# Shaping a nanobody against ribosomal protein S7

The target is ribosomal protein S7 from Eimeriidae, a component of the small ribosomal subunit. Its binding site spans helices and a loop, where leucines, isoleucines and tyrosines lie among positively charged lysines.

Target sequence: MYSLNSLIYFLLIKKLIKSGIQQKSIMIKKQLLLLTKNNNILLYAILKLIIPITFKIKKIGNIIYQIPVIAHYYKSINLAIIWLIKAAKLKSFNKMSFIKALYLECYDVLKKQGVAYNYKQQYIKKALTNRIFIYLISLKK

Starting nanobody sequence: EVQLVESGGGLVQAGGSLRLSCVASGIDGKLDWMAWYRQPPGNERDWVATILGKAIHEADSVKGRFTVSRDNAKNTLYLQMNSLEPEDTATYYCWDFDRDIWGQGTLVTVSS

Nothing here is measured in the laboratory: structures and binding effects alike are computational predictions. Numbering runs sequentially along each chain, without an antibody scheme.

At the start, binder Trp33 in CDR1 and Leu52 in CDR2 rest against target Lys100 and Tyr103, while Trp95 and Phe97 in CDR3 cover target Leu34. Binder Asp32 and Asp98 form salt bridges with target Lys100, and binder Asp100 pairs with target Lys30.

## CDR2 and the helix around target Leu104

What happens when G53K gives a CDR2 glycine a long, charged side chain? The candidate ranks better. Gly53 has no lasting contact with the target, whereas Lys53 lies against target Met96 and Leu104. Hydrogen bonds also appear from binder His57 to target Asn40 and from the backbone of binder Phe97 to target Gln31. Lysine's hydrocarbon stem may help by covering nonpolar surface. The change is carried forward.

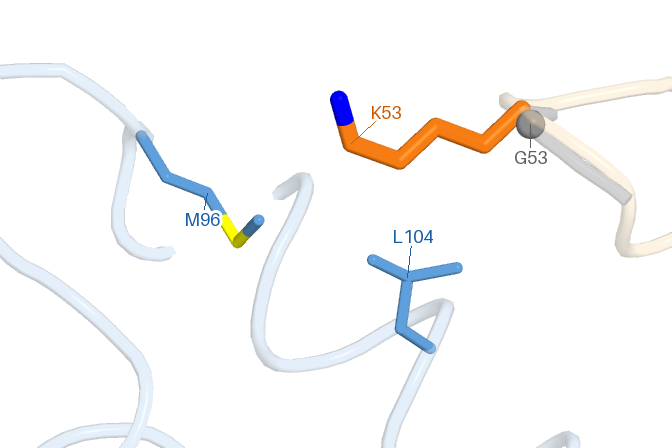
G53K beside target Met96 and Leu104, with the old side chain in gray, the new in orange and target residues in blue. The close-ups each come from a single predicted structure, whose polar contacts are dashed; the text counts only contacts that most of the models share.

How does D32W/L52F fare, with aromatic rings added to CDR1 and CDR2? Computed binding goes down sharply. Before the changes, Asp32 pairs with target Lys100, and Leu52 nestles among target Lys100, Tyr103 and Leu104. Afterward, the nanobody cannot be placed reliably. Lost charge pairing, crowding or both could be responsible.

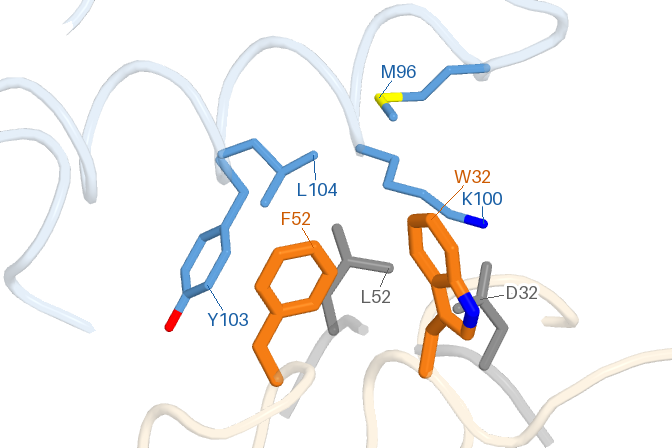
D32W/L52F with target Met96, Lys100, Tyr103 and Leu104.

What about L52Y/I56G, which enlarges one CDR2 side chain and removes another? It ranks far worse than the best design so far, with no dependable binding geometry. Ile56 only grazes target Tyr103 and Tyr107, so suspicion falls on replacing the closely packed Leu52, although glycine could also loosen the loop.

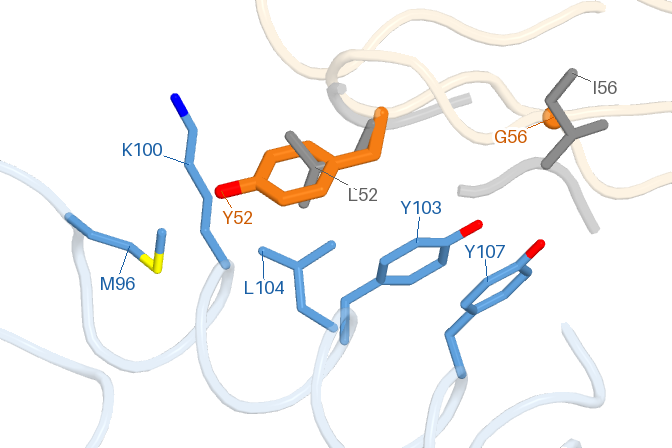
L52Y/I56G overlaid on the earlier pose, with target Met96, Lys100, Tyr103, Leu104 and Tyr107.

Does it matter if L52V keeps the side chain aliphatic but shortens it? This change alone is expected to hurt greatly, and the bound arrangement becomes uncertain. Valine branches closer to the backbone and probably cannot fill leucine's space against target Lys100, Tyr103 and Leu104.

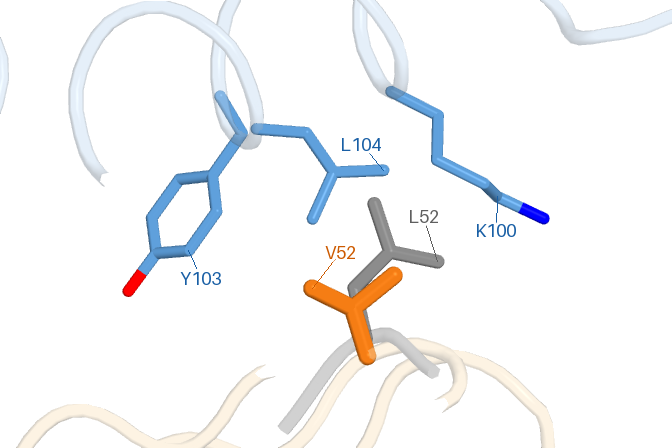
L52V with target Lys100, Tyr103 and Leu104.

And what does L52Y do by itself? Again the candidate ranks far worse, and leucine's packing gives way to a complex too uncertain to interpret. Tyrosine is therefore damaging even with binder Ile56 intact. Since smaller and larger replacements both lose, this spot appears to select for shape.

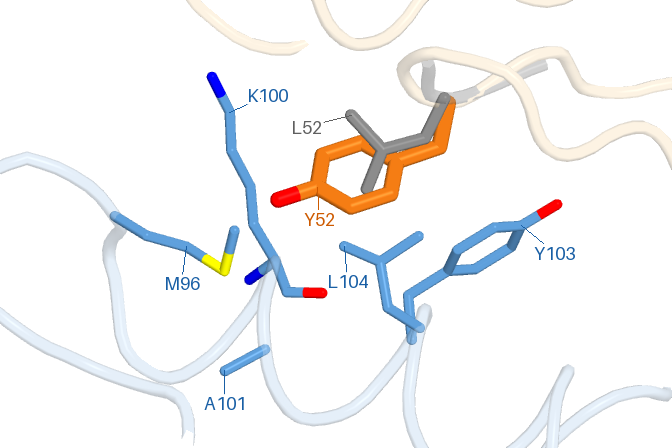
L52Y overlaid on the earlier pose, with target Met96, Lys100, Ala101, Tyr103 and Leu104.

## CDR1, CDR3 and the charged edges

What follows from D28S/W95Y, which removes a CDR1 charge and shrinks a CDR3 ring? Computed binding goes up. Binder position 28 makes no consistent contact as either residue, and Tyr95 rests on target Leu34 as tryptophan does. Elsewhere, framework Glu44 gains a salt bridge to target Lys37, and binder Phe97 reaches target Leu35. The smaller ring may let the surfaces settle together, but neither change is tested alone. Both join G53K in the best design so far.

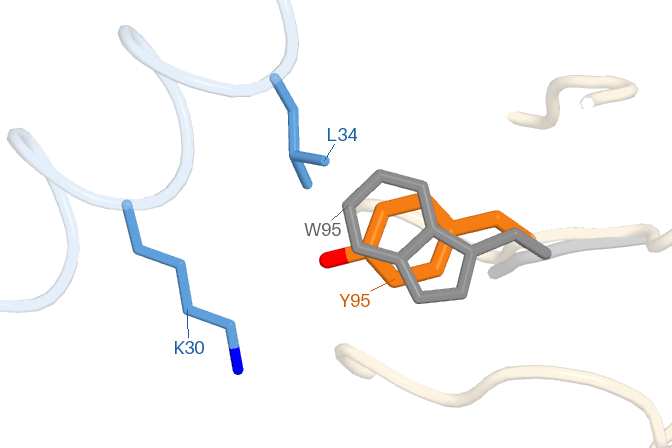
W95Y with target Lys30 and Leu34.

Where does W33F/K53D/D100N land, with a change in each CDR? It ranks about the same and is not kept. Phe33 retains tryptophan's contacts with target Ile99, Lys100 and Tyr103 but misses Leu35. Asp53 lets go of target Leu104, and Asn100 keeps target Met27 but loses Lys30. Binder Glu44 also loses its salt bridge, while binder Tyr37, Trp47 and Thr50 gain contacts with target Leu34, Asn40 and Asn39, respectively. The gains may offset the losses.

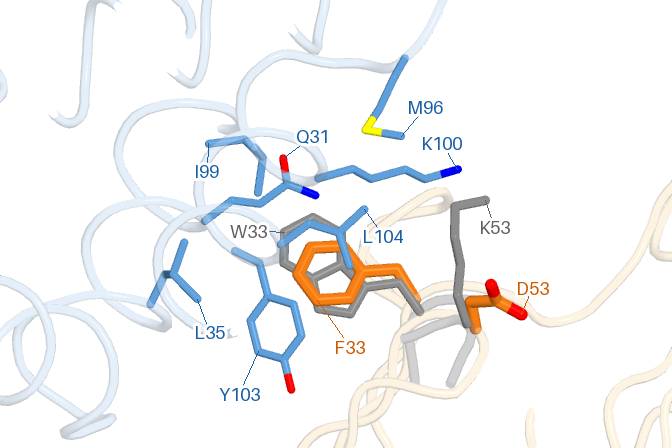
W33F/K53D with target Gln31, Leu35, Met96, Ile99, Lys100, Tyr103 and Leu104.

What should we expect of D32E/A55S/D100A? This candidate ranks worse. Glu32 preserves the salt bridge to target Lys100, but Ala100 gives up target Lys30 and touches only Met27. Ala55 lies on target Tyr107, whereas Ser55 merely brushes Leu104. Binder His57 shifts from target Ile41 toward Tyr103 and Tyr107, and binder Glu44 and Lys53 lose their contacts. The preceding candidate loses the same salt bridges at no net cost, so the rearrangement around CDR2 may matter here.

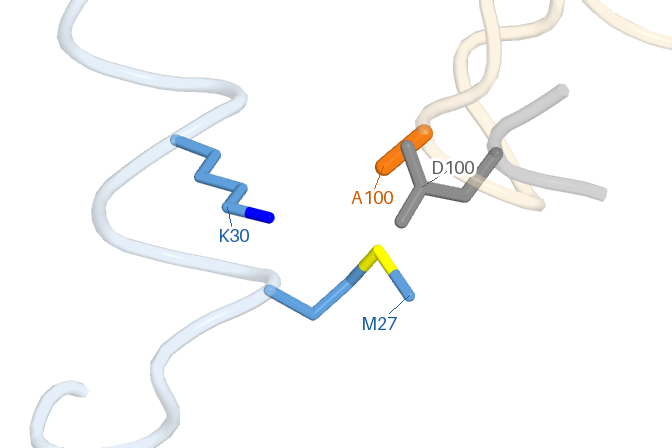
D100A with target Met27 and Lys30.

How does CDR2 respond to L52G/K54R/I56L? Computed binding drops a long way. Glycine abandons leucine's contacts with target Lys100, Tyr103 and Leu104, and neighboring Lys53 comes off the target too. Arg54 replaces an unengaged lysine and brings positive charge near target Lys91, while position 56 still only skims target Tyr107. CDR3 gains contacts with target Gln31 but loses packing on Leu35 and Lys30. An unfilled space and charge repulsion are both plausible causes.

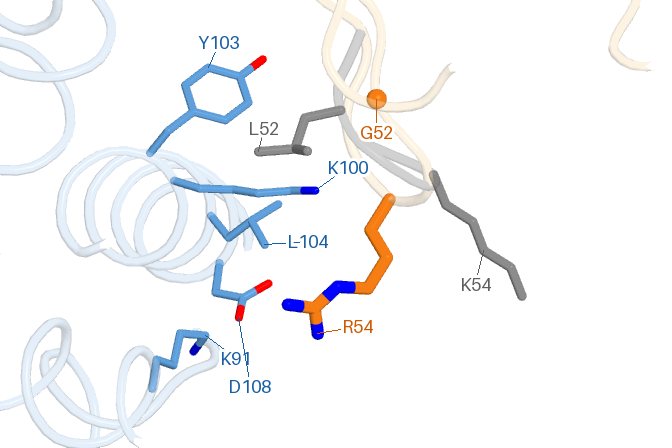
L52G/K54R with target Lys91, Lys100, Tyr103, Leu104 and Asp108.

## The target's asparagine loop and nearby tyrosines

Is H57N, an exchange of ring for amide in CDR2, consequential? Computed binding is essentially unchanged, and the candidate is set aside. His57 leans on target Asn40 and Ile41, while Asn57 makes only glancing contact with Asn39, Ile41 and Tyr103. Binder Phe97 also loses target Leu35. The histidine ring seems to contribute little.

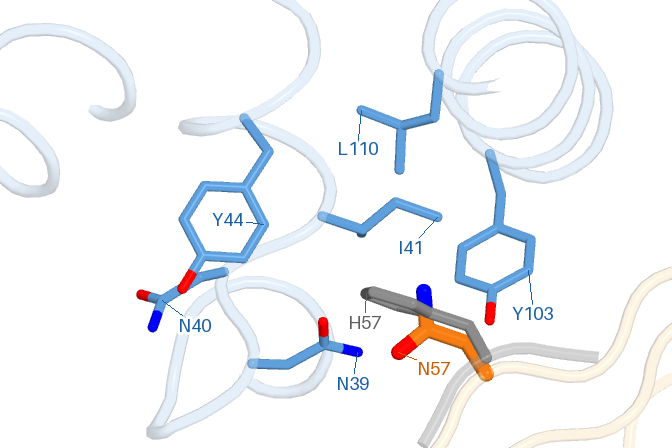
H57N with target Asn39, Asn40, Ile41, Tyr44, Tyr103 and Leu110.

What if that change comes as part of W33F/A55W/H57N? The combination is expected to help. Where Ala55 reaches only target Tyr107, Trp55 spans Tyr107 and Lys111. Phe33 keeps tryptophan's partners, target Leu35, Ile99, Lys100 and Tyr103. Asn57 stays against target Ile41 and now hydrogen-bonds to Asn39, while framework Tyr37 and Arg45 gain contacts with target Leu34 and Lys37.

A broad indole suits a surface made of a tyrosine ring and a lysine stem. That makes Trp55 a likely contributor, especially as the other changes appear in neutral candidates, but no candidate isolates it. All three changes are carried forward.

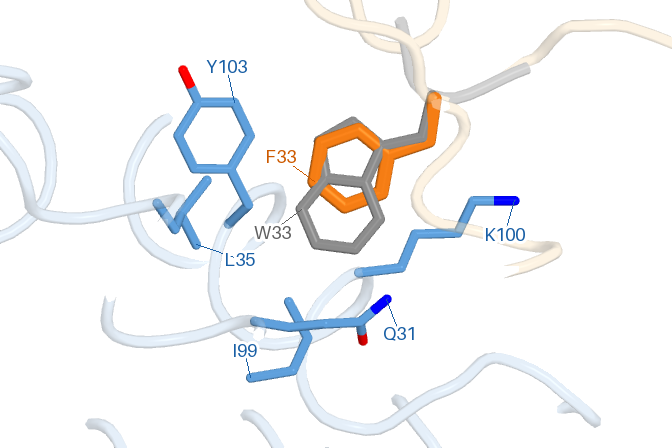
W33F with target Gln31, Leu35, Ile99, Lys100 and Tyr103.

What comes of trading those rings for branched aliphatic side chains in F33V/W55I? The candidate ranks far worse, and no trustworthy complex emerges. In the best design so far, Phe33 bridges target Leu35 and the helix carrying Tyr103, while Trp55 covers target Tyr107 and Lys111. Earlier designs manage with alanine at 55, so lost reach at 33 is the likelier problem, though isoleucine could also fit poorly.

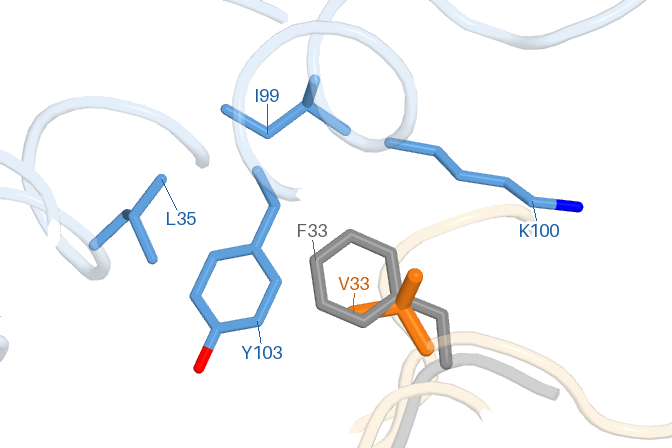
F33V with target Leu35, Ile99, Lys100 and Tyr103.

How do polar amides fare at the same positions, in F33N/W55N? They are expected to hurt severely, and the model cannot settle on where the nanobody sits. Asparagine probably covers too little of the surface these rings occupy, and burying an amide beside target Leu35 and Ile99 would be costly. The two effects cannot be separated.

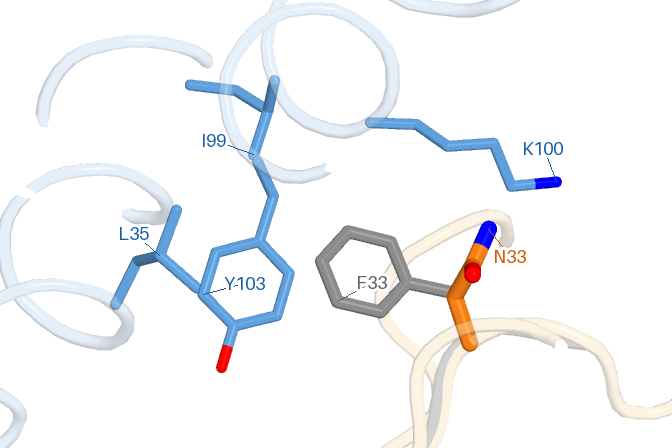
F33N overlaid on the earlier pose, with target Leu35, Ile99, Lys100 and Tyr103.

## CDR2 and CDR3 around target Lys100

What does T50V/L52N/N57P do to CDR2? Computed binding falls steeply, leaving no reliable picture of the new contacts. Beforehand, Thr50 touches target Tyr103, Leu52 sits against Lys100, Tyr103 and Leu104, and Asn57 hydrogen-bonds to target Asn39. Losing leucine fits the earlier pattern, but proline also removes a hydrogen-bonding side chain and constrains the backbone.

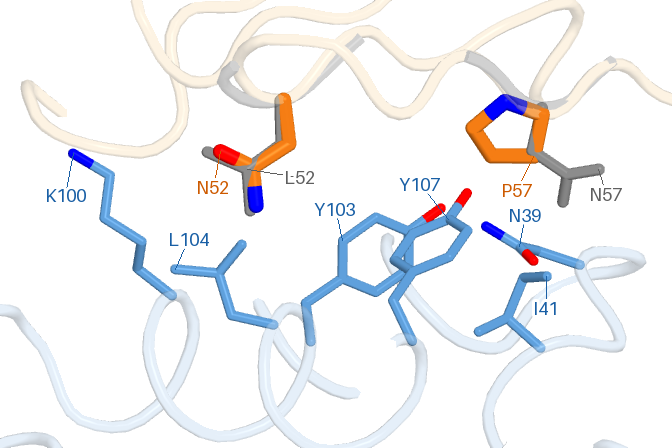
L52N/N57P overlaid on the earlier pose, with target Asn39, Ile41, Lys100, Tyr103, Leu104 and Tyr107.

And how does F97T/D98T, which puts adjacent threonines in CDR3, compare? It ranks far worse, without a convincing bound position. Phe97 covers target Gln31, Leu34 and Leu35, and Asp98 pairs with target Lys100. Threonine offers neither a broad ring nor a negative charge, so either loss could explain the result.

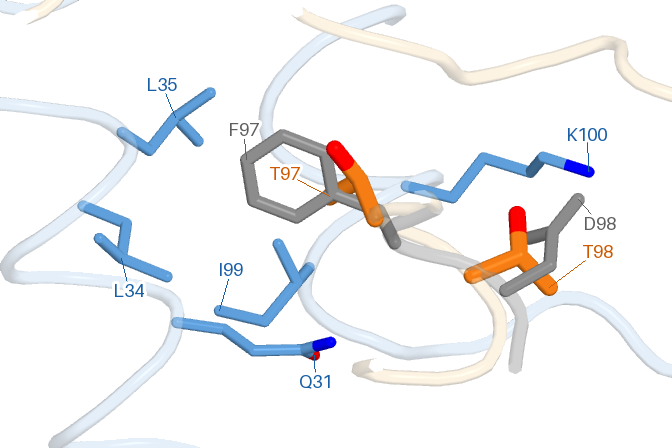
F97T/D98T overlaid on the earlier pose, with target Gln31, Leu34, Leu35, Ile99 and Lys100.

## The whole interface

The best design overall carries D28S/W33F/G53K/A55W/H57N/W95Y. It ranks far better than the start, and its interface is predicted with confidence.

Final sequence: EVQLVESGGGLVQAGGSLRLSCVASGISGKLDFMAWYRQPPGNERDWVATILKKWINEADSVKGRFTVSRDNAKNTLYLQMNSLEPEDTATYYCYDFDRDIWGQGTLVTVSS

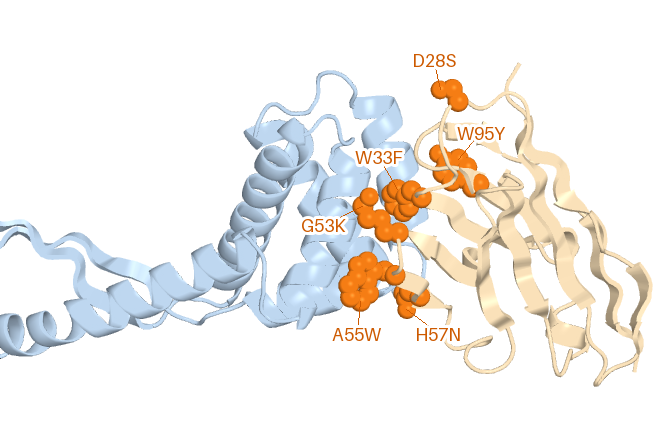
The final complex, with the target in pale blue, the binder in pale orange and side chains that differ from the start as orange spheres.

What, then, does this target want? The predictions most clearly favor leucine at binder position 52, against target Lys100, Tyr103 and Leu104. Combined changes also support aromatic residues: Phe33 between the helices, Tyr95 and Phe97 over target Leu34, and Trp55 across target Tyr107 and Lys111.

Around this core, the favored design places Lys53 on target Leu104 and keeps acidic residues at 32 and 98 facing target Lys100. Binder Asp100 pairs with target Lys30 but seems more negotiable, and binder position 57 accepts histidine or asparagine. The predictions argue against resizing Leu52, replacing the rings at 33 and 55 together with smaller side chains, or stripping CDR3 of both Phe97 and Asp98. More tentatively, they discourage positive charge close to target Lys91.